Editing a nanobody against the Fe-S cluster assembly protein HesB

The target is the Fe-S cluster assembly protein HesB from a Pseudonocardiales bacterium.

Target sequence: MLTVTEAAARAINSLVTKNQMPEGAGLRIAPQSHTTRSEGLGLSIAAHPADDDTVLETHDGAKVFLASNVVYDLHEQQLDVEPLGEEEVRFFVDRRPKD

Starting nanobody, numbered sequentially along the chain: DVQLVESGGGLVQAGGSLRLSCAASGFTFSRYAMYWGRQAPGKGREWVSGINAGGSKTAYASSVKGRFTISRDNAKNTLYLQMNNLKPEDTALYYCVKDLIPGLFVFGYDLDAGYWGQGTQVTVSS

In silico complex, binder last:
Amino acid sequence: MLTVTEAAARAINSLVTKNQMPEGAGLRIAPQSHTTRSEGLGLSIAAHPADDDTVLETHDGAKVFLASNVVYDLHEQQLDVEPLGEEEVRFFVDRRPKD
Amino acid sequence: DVQLVESGGGLVQAGGSLRLSCAASGFTFSRYAMYWGRQAPGKGREWVSGINAGGSKTAYASSVKGRFTISRDNAKNTLYLQMNNLKPEDTALYYCVKDLIPGLFVFGYDLDAGYWGQGTQVTVSS
């Protein structure tokens, strides 16, 4: 199952609040193409999960939506974040550190 | 209204170069990450490249890395894609994409979540 770092969870909550998104909004991870997985994962902020999404909720209340066709590929992966300046962050998926 | 108008496409021989432009209006361009996507005939949309709001971070699909360069000019509200060493498989409709919210940049954007222009056609002959 995908692990979500504390930093990523806080960043999701901050983005949702700052942009006045509906309650239940979160980060969605899906293929870059609707119809097939093409080259990799696509990330976005979404107001709600799609019908078949797996919904993860962190202890801080951040929500992450996993499209059904990427769930297996996220095994042993980690969602993390880095700052890019005062008001911008970059989310990324990477191999989870061992231990 | 948000408007994204792409230009610079055309017909080019394999190995050639093109530079695409995307003129943006109707929003504060400098606050948003921007992306290029493409769609070949009969195929799904493909994320190509992205650039964060300030222009300091870029990302590329593996199929174009080393050949394409994304850039932006925030003073001119314009996004660019320099395409070098073009191949027939680069043939597609290319469109720029605005993220829905500011403050976010990702490697691999879900193109269906953003706003997109009408596109500019690139055709690479062998």

All structures and binding outcomes here are predictions, with no experimental measurements behind them.

1. Consider P102A, in the binder's CDR3. Does it raise, lower, or preserve predicted binding? Result: Raises it. Proline only grazes target L15 and N19, whereas alanine hydrogen bonds to N19 through its backbone. Binder L104 also gains contact with target S44. Removing the proline ring frees a backbone NH and relaxes the loop's geometry, which may allow the new bond. This variant becomes the current lead.

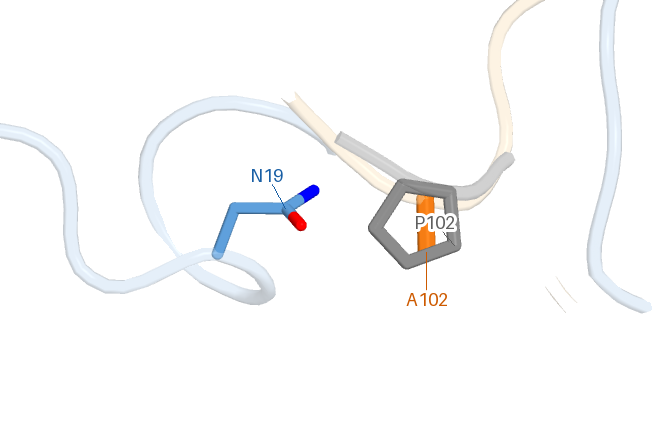
P102A beside target N19, with the old side chain in gray, the new one in orange and the target in blue. Only one of the repeated predictions is pictured each time, with dashes for its possible hydrogen bonds; the text goes by what most predictions agree on, which may be fewer bonds.

2. Which direction does predicted binding move with I101V, in CDR3? Result: Upward. The smaller valine stays against target N19 and I45 and exchanges L15 for M21. Binder L100 also reaches target M21, binder W47 gains a backbone hydrogen bond with target Q32, and binder D110 shifts its packing from target G42 to L43. A compact side chain may let the loop settle better. The edit is carried forward.

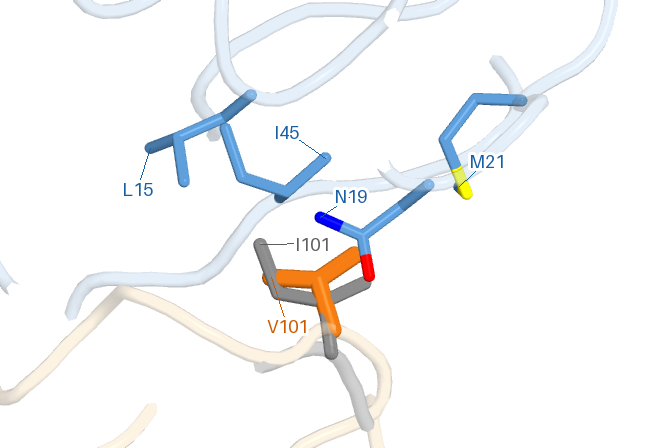
I101V with target L15, N19, M21 and I45.

3. Is the CDR3 variant L104F+F107Y predicted to strengthen or weaken binding? Result: Predicted to strengthen it. Binder F104 keeps leucine's contacts with target L15, S44 and F91, gives up V89, and adds L27, L43 and I45. Binder Y107 rests against target R90, as phenylalanine did. Nearby, binder F105 recovers its packing against target R90 and backbone bond with F91, and binder R45 bonds to target S33, while the contacts just gained by binder W47, L100 and D110 lapse. Fuller occupation of a hydrophobic pocket is a plausible cause, but neither edit is tested alone. Both join the current lead.

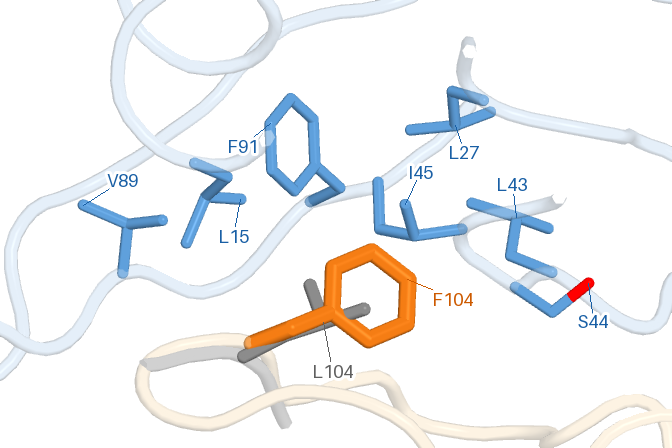
L104F among target L15, L27, L43, S44, I45, V89 and F91.

4. Is predicted binding better after A102P, in CDR3, or not? Result: Not better; it is worse. The restored proline lies against target N19 but lacks alanine's backbone hydrogen bond to it. Together with variant 1, this suggests that the bond is worth more than simple contact. The current lead keeps A102.

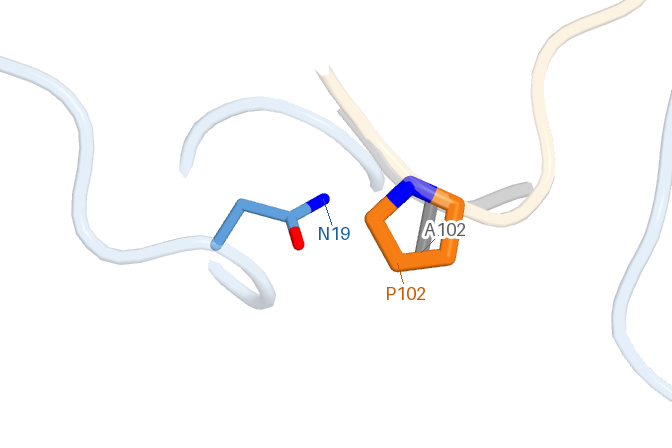
A102P next to target N19.

5. Can you tell whether A53S, in CDR2, improves or worsens predicted binding? Result: Neither; it looks neutral. Serine retains the backbone hydrogen bond to target E88 and adds a bond from its hydroxyl. Polar groups must shed water to pair, which may cancel the benefit. The edit is not kept.

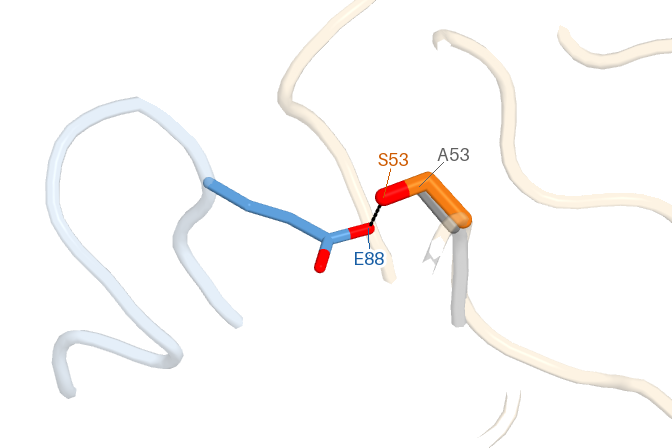
A53S next to target E88.

6. Consider V101F+Y107E, both in CDR3. Does the pair raise, lower, or preserve predicted binding? Result: Lowers it sharply. Binder F101 touches target N19, M21 and I45, as valine does, and binder E107 replaces packing against target R90 with a salt bridge. Binder K57 gains a salt bridge to target E82, but binder D110 loses its own to target R28. Binder V106 and Y109 also part from target F91 and S44, respectively. The loop may be seated less well, though this variant alone cannot show which edit is responsible. Neither is kept.

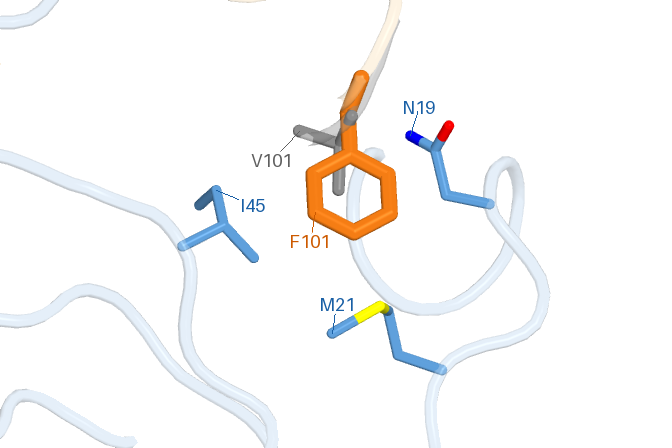
V101F with target N19, M21 and I45.

7. Which direction does predicted binding move with Y107D, in CDR3? Result: Steeply downward. The nanobody adopts a different pose, in which its residue 107 leaves target R90 and forms a backbone hydrogen bond with target Q32. Aspartate may be too short to lie along the arginine as tyrosine does, although the changed pose makes any local explanation uncertain. The current lead stands.

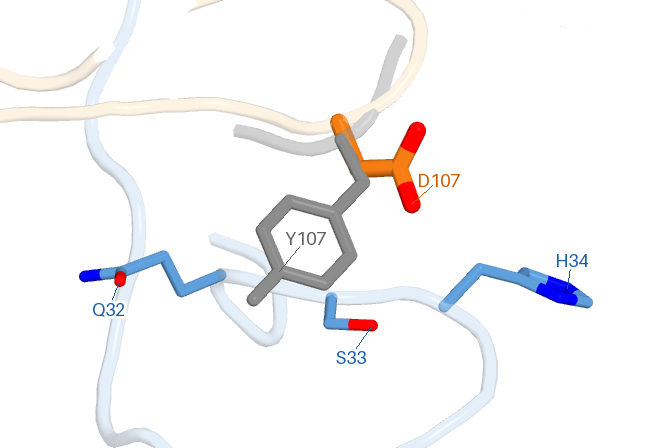
Y107D with target Q32, S33 and H34, the old binder overlaid on the new pose.

8. Is the CDR3 variant V106I+A113L predicted to strengthen or weaken binding? Result: Predicted to weaken it greatly. In the current lead, V106 nestles against target L43 and F91, while binder A113 only brushes target S44. The variant cannot be placed reliably on the target, so there are no new contacts to interpret. Both edits add bulk, making crowding a possible cause, and both are dropped.

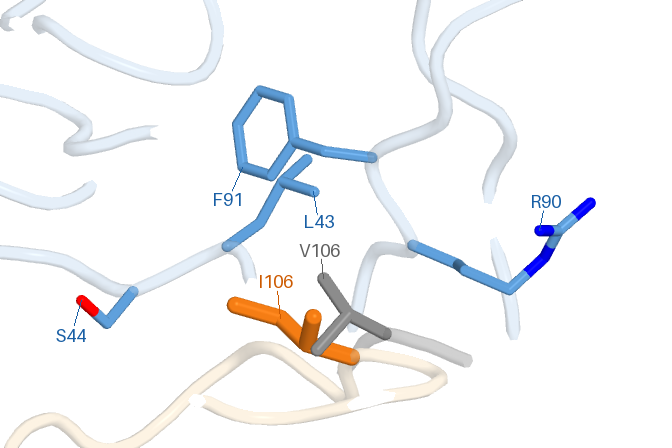
V106I with target L43, S44, R90 and F91.

9. Is predicted binding better after G103V+D110L, both in CDR3, or not? Result: No, it is much worse. In the current lead, G103 pairs its backbone with target V89. Binder D110 forms a salt bridge with target R28, touches G42 and bonds to the L43 backbone. No dependable pose emerges for the variant. Valine restricts backbone shapes open to glycine, and leucine cannot form a salt bridge, so either edit could be at fault. Neither is kept.

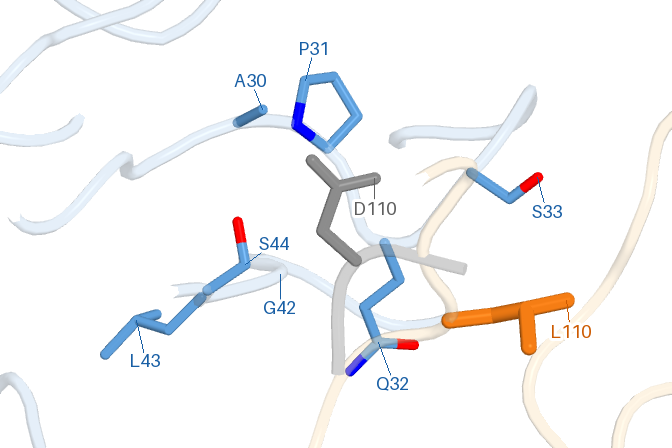
D110L overlaid on the earlier design's pose, near target residues including Q32, G42, L43 and S44.

10. Can you tell whether N52Q+D112S, in CDR2 and CDR3 respectively, improves or worsens predicted binding? Result: Worsens it considerably. Binder Q52 touches and hydrogen bonds to target E88, just as asparagine does. Binder residue 112 stays peripheral, skimming target S33 and H34 before the edit and R28 after it. These contacts do not explain so large a loss. The current lead is unchanged.

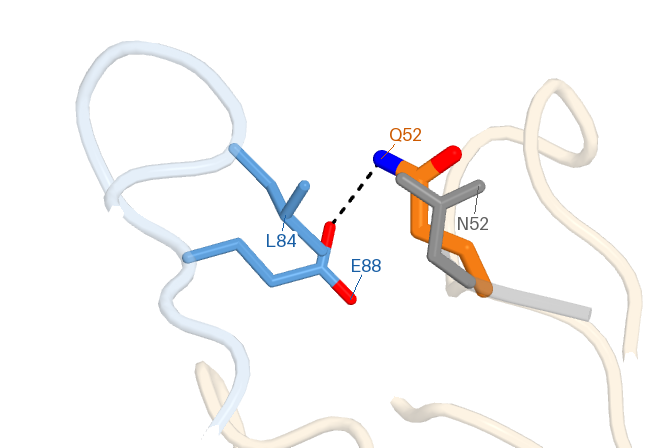
N52Q with target L84 and E88.

11. Consider D110P, in CDR3. Does it raise, lower, or preserve predicted binding? Result: Lowers it. Proline sits against target G42, L43 and S44, but has neither the charge for the R28 salt bridge nor an NH to offer the L43 backbone. In the binder's framework, E46, W47 and S62 gain contacts with target S33, Q32 and E39, respectively, while binder R45 loses its bond to S33. The gains apparently cannot replace the lost polar interactions, and the current lead keeps D110.

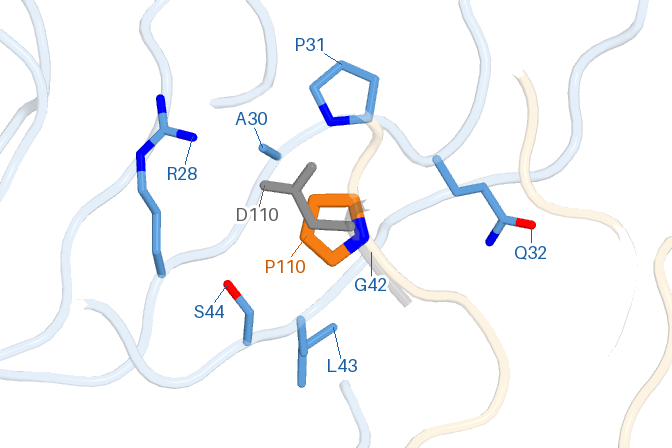
D110P with target residues including R28, G42, L43 and S44.

12. Which direction does predicted binding move with G103V+F104K, both in CDR3? Result: Far downward. The variant has no trustworthy placement on the target. Lysine would bring a charge into the largely hydrophobic pocket of target L15, L27, L43, I45 and F91, while valine could distort the backbone pairing with target V89. The effects cannot be separated here, and both edits are discarded.

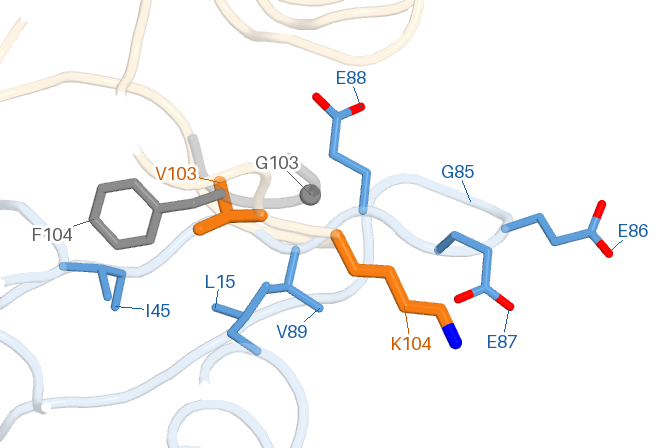
G103V+F104K overlaid on the earlier design's pose, near target L15, I45 and G85 through V89.

13. Is the CDR3 variant F105D predicted to strengthen or weaken binding? Result: Predicted to weaken it severely. Binder F105 lays its ring against target L84 and R90 while its backbone pairs with V89 and F91. With aspartate, no convincing complex is found. Losing the broad nonpolar surface probably costs more than any attraction to the arginine could repay. The current lead keeps F105.

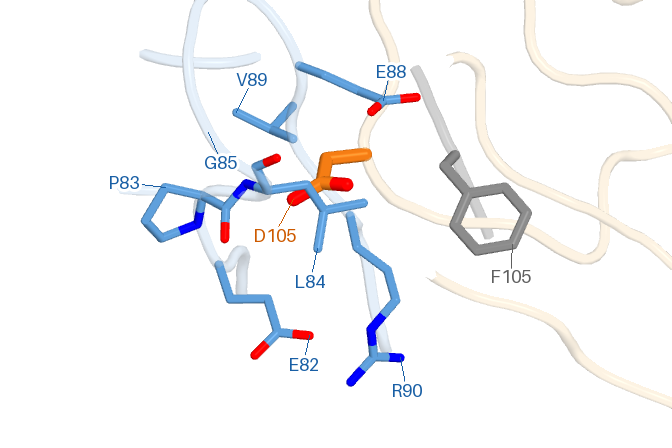
F105D overlaid on the earlier design's pose, near target residues including L84, V89 and R90.

14. Is predicted binding better after G108Y, in CDR3, or not? Result: No, it is worse. The backbone hydrogen bond with target L43 survives, but the ring adds no packing. Meanwhile, binder R45 loses its bond to target S33, and binder W47 loses contact with target Q32. The added bulk may nudge the framework away from that target loop. Glycine stays.

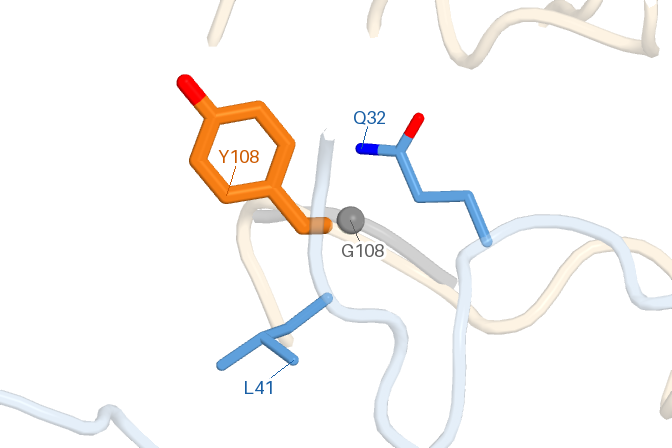
G108Y with target Q32 and L41.

15. Can you tell whether Y107E alone, in CDR3, improves or worsens predicted binding? Result: Neither; it looks neutral. Glutamate keeps the packing against target R90 and adds a salt bridge, but binder K57 now lies near that same positive charge, possibly offsetting the gain. This points to V101F, alone or in combination, as the problem in variant 6. It also suggests that charge alone does not explain the loss with Y107D. The current lead keeps Y107.

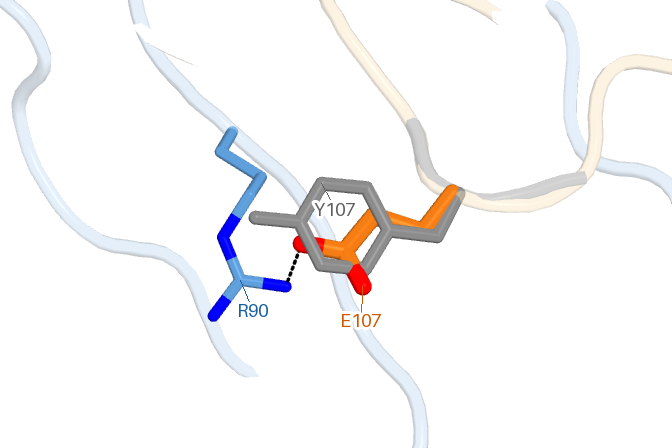
Y107E next to target R90.

16. Consider V101Y, in CDR3. Does it raise, lower, or preserve predicted binding? Result: Lowers it markedly. Tyrosine still meets target N19, M21 and I45, but binder Y109 loses contact with target S44, as it does in variant 6. That small change hardly explains the size of the drop, though the series at this position suggests that an aromatic ring is too bulky. Valine stays.

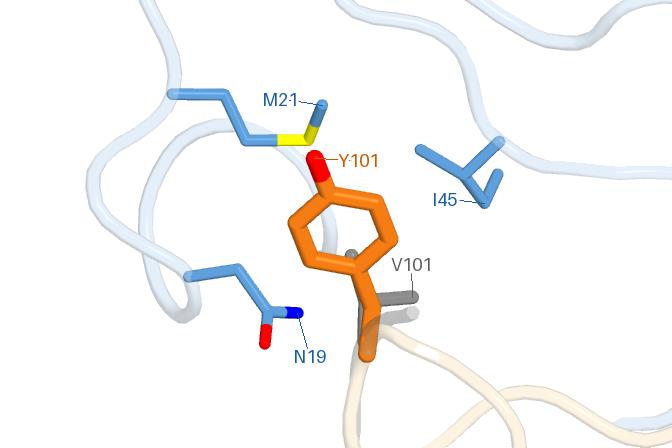
V101Y with target N19, M21 and I45.

17. Which direction does predicted binding move with F104Y, in CDR3? Result: Nowhere; it stays about flat. Tyrosine keeps contact with target L15, S44, I45 and F91, adds V89, and hydrogen bonds to the I45 backbone, but no longer packs against L27 or L43. The new interactions seem to balance the lost hydrophobic ones. The current lead keeps F104.

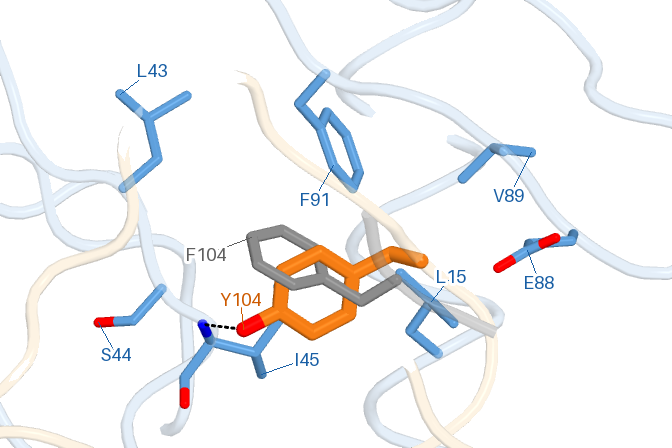
F104Y among target residues including L15, L43, I45, V89 and F91.

18. Is the CDR3 variant Y107Q predicted to strengthen or weaken binding? Result: Neither; predicted binding stays about the same. Glutamine trades packing against target R90 for a hydrogen bond to it. As with glutamate, reaching the arginine appears to matter more than the kind of contact made. The edit is not carried forward.

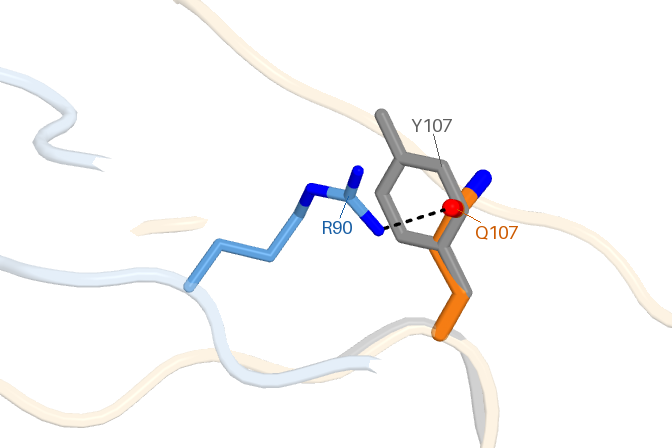
Y107Q next to target R90.

19. Is predicted binding better after V106I alone, in CDR3, or not? Result: No, it is far worse. Isoleucine still touches target L43 but loses F91. Next door, binder F105 loses its packing against target R90 and its backbone bond with F91. One extra carbon seems enough to disturb this snug site, and could account for the loss in variant 8 without help from A113L. The edit is rejected.

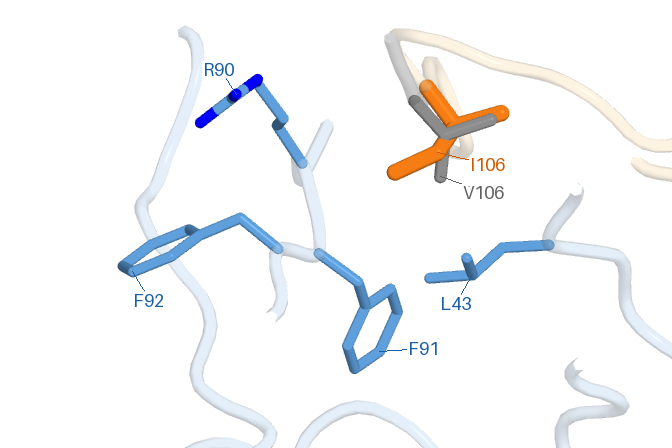
V106I with target L43, R90, F91 and F92.

The best design overall is variant 3, which carries I101V+P102A+L104F+F107Y. It is predicted to bind far better than the starting nanobody, and its interface is modelled with confidence.

Final sequence: DVQLVESGGGLVQAGGSLRLSCAASGFTFSRYAMYWGRQAPGKGREWVSGINAGGSKTAYASSVKGRFTISRDNAKNTLYLQMNNLKPEDTALYYCVKDLVAGFFVYGYDLDAGYWGQGTQVTVSS

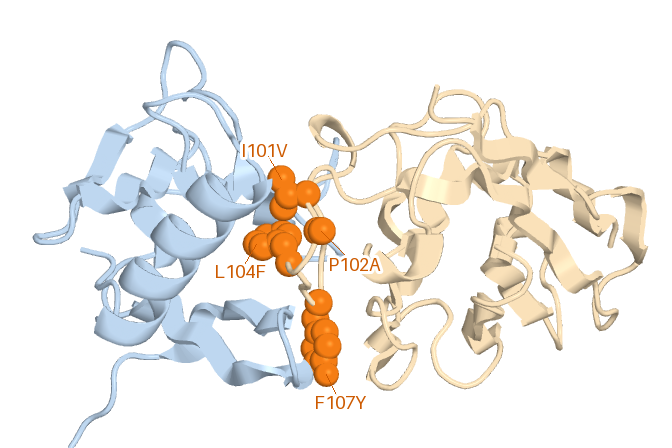
The final complex, with the target in pale blue, the binder in pale orange and the side chains changed by I101V+P102A+L104F+F107Y as orange spheres.

Against this target, the predictions favor a CDR3 that pairs its backbone with the target's strands: binder G103 and F105 along target V89 and F91, and binder G108 and D110 along target L43. On that frame, they favor a compact valine at binder position 101, alanine at 102 for its backbone bond to target N19, and phenylalanine or tyrosine at 104 in the hydrophobic pocket. They also favor keeping binder F105 against target L84 and R90, binder V106 against target L43 and F91, and binder D110 paired with target R28. Binder position 107 accepts tyrosine, glutamate or glutamine, all of which reach target R90. CDR2 supplies contacts with target L84 and E88, but an added hydroxyl at binder position 53 brings no predicted gain.

In the binder, the predictions disfavor aromatic rings at 101, proline at 102 or 110, aspartate at 105 or 107, isoleucine at 106 and tyrosine at 108. G103V+D110L, G103V+F104K and N52Q+D112S are also strongly disfavored, though the share of each individual edit remains unresolved.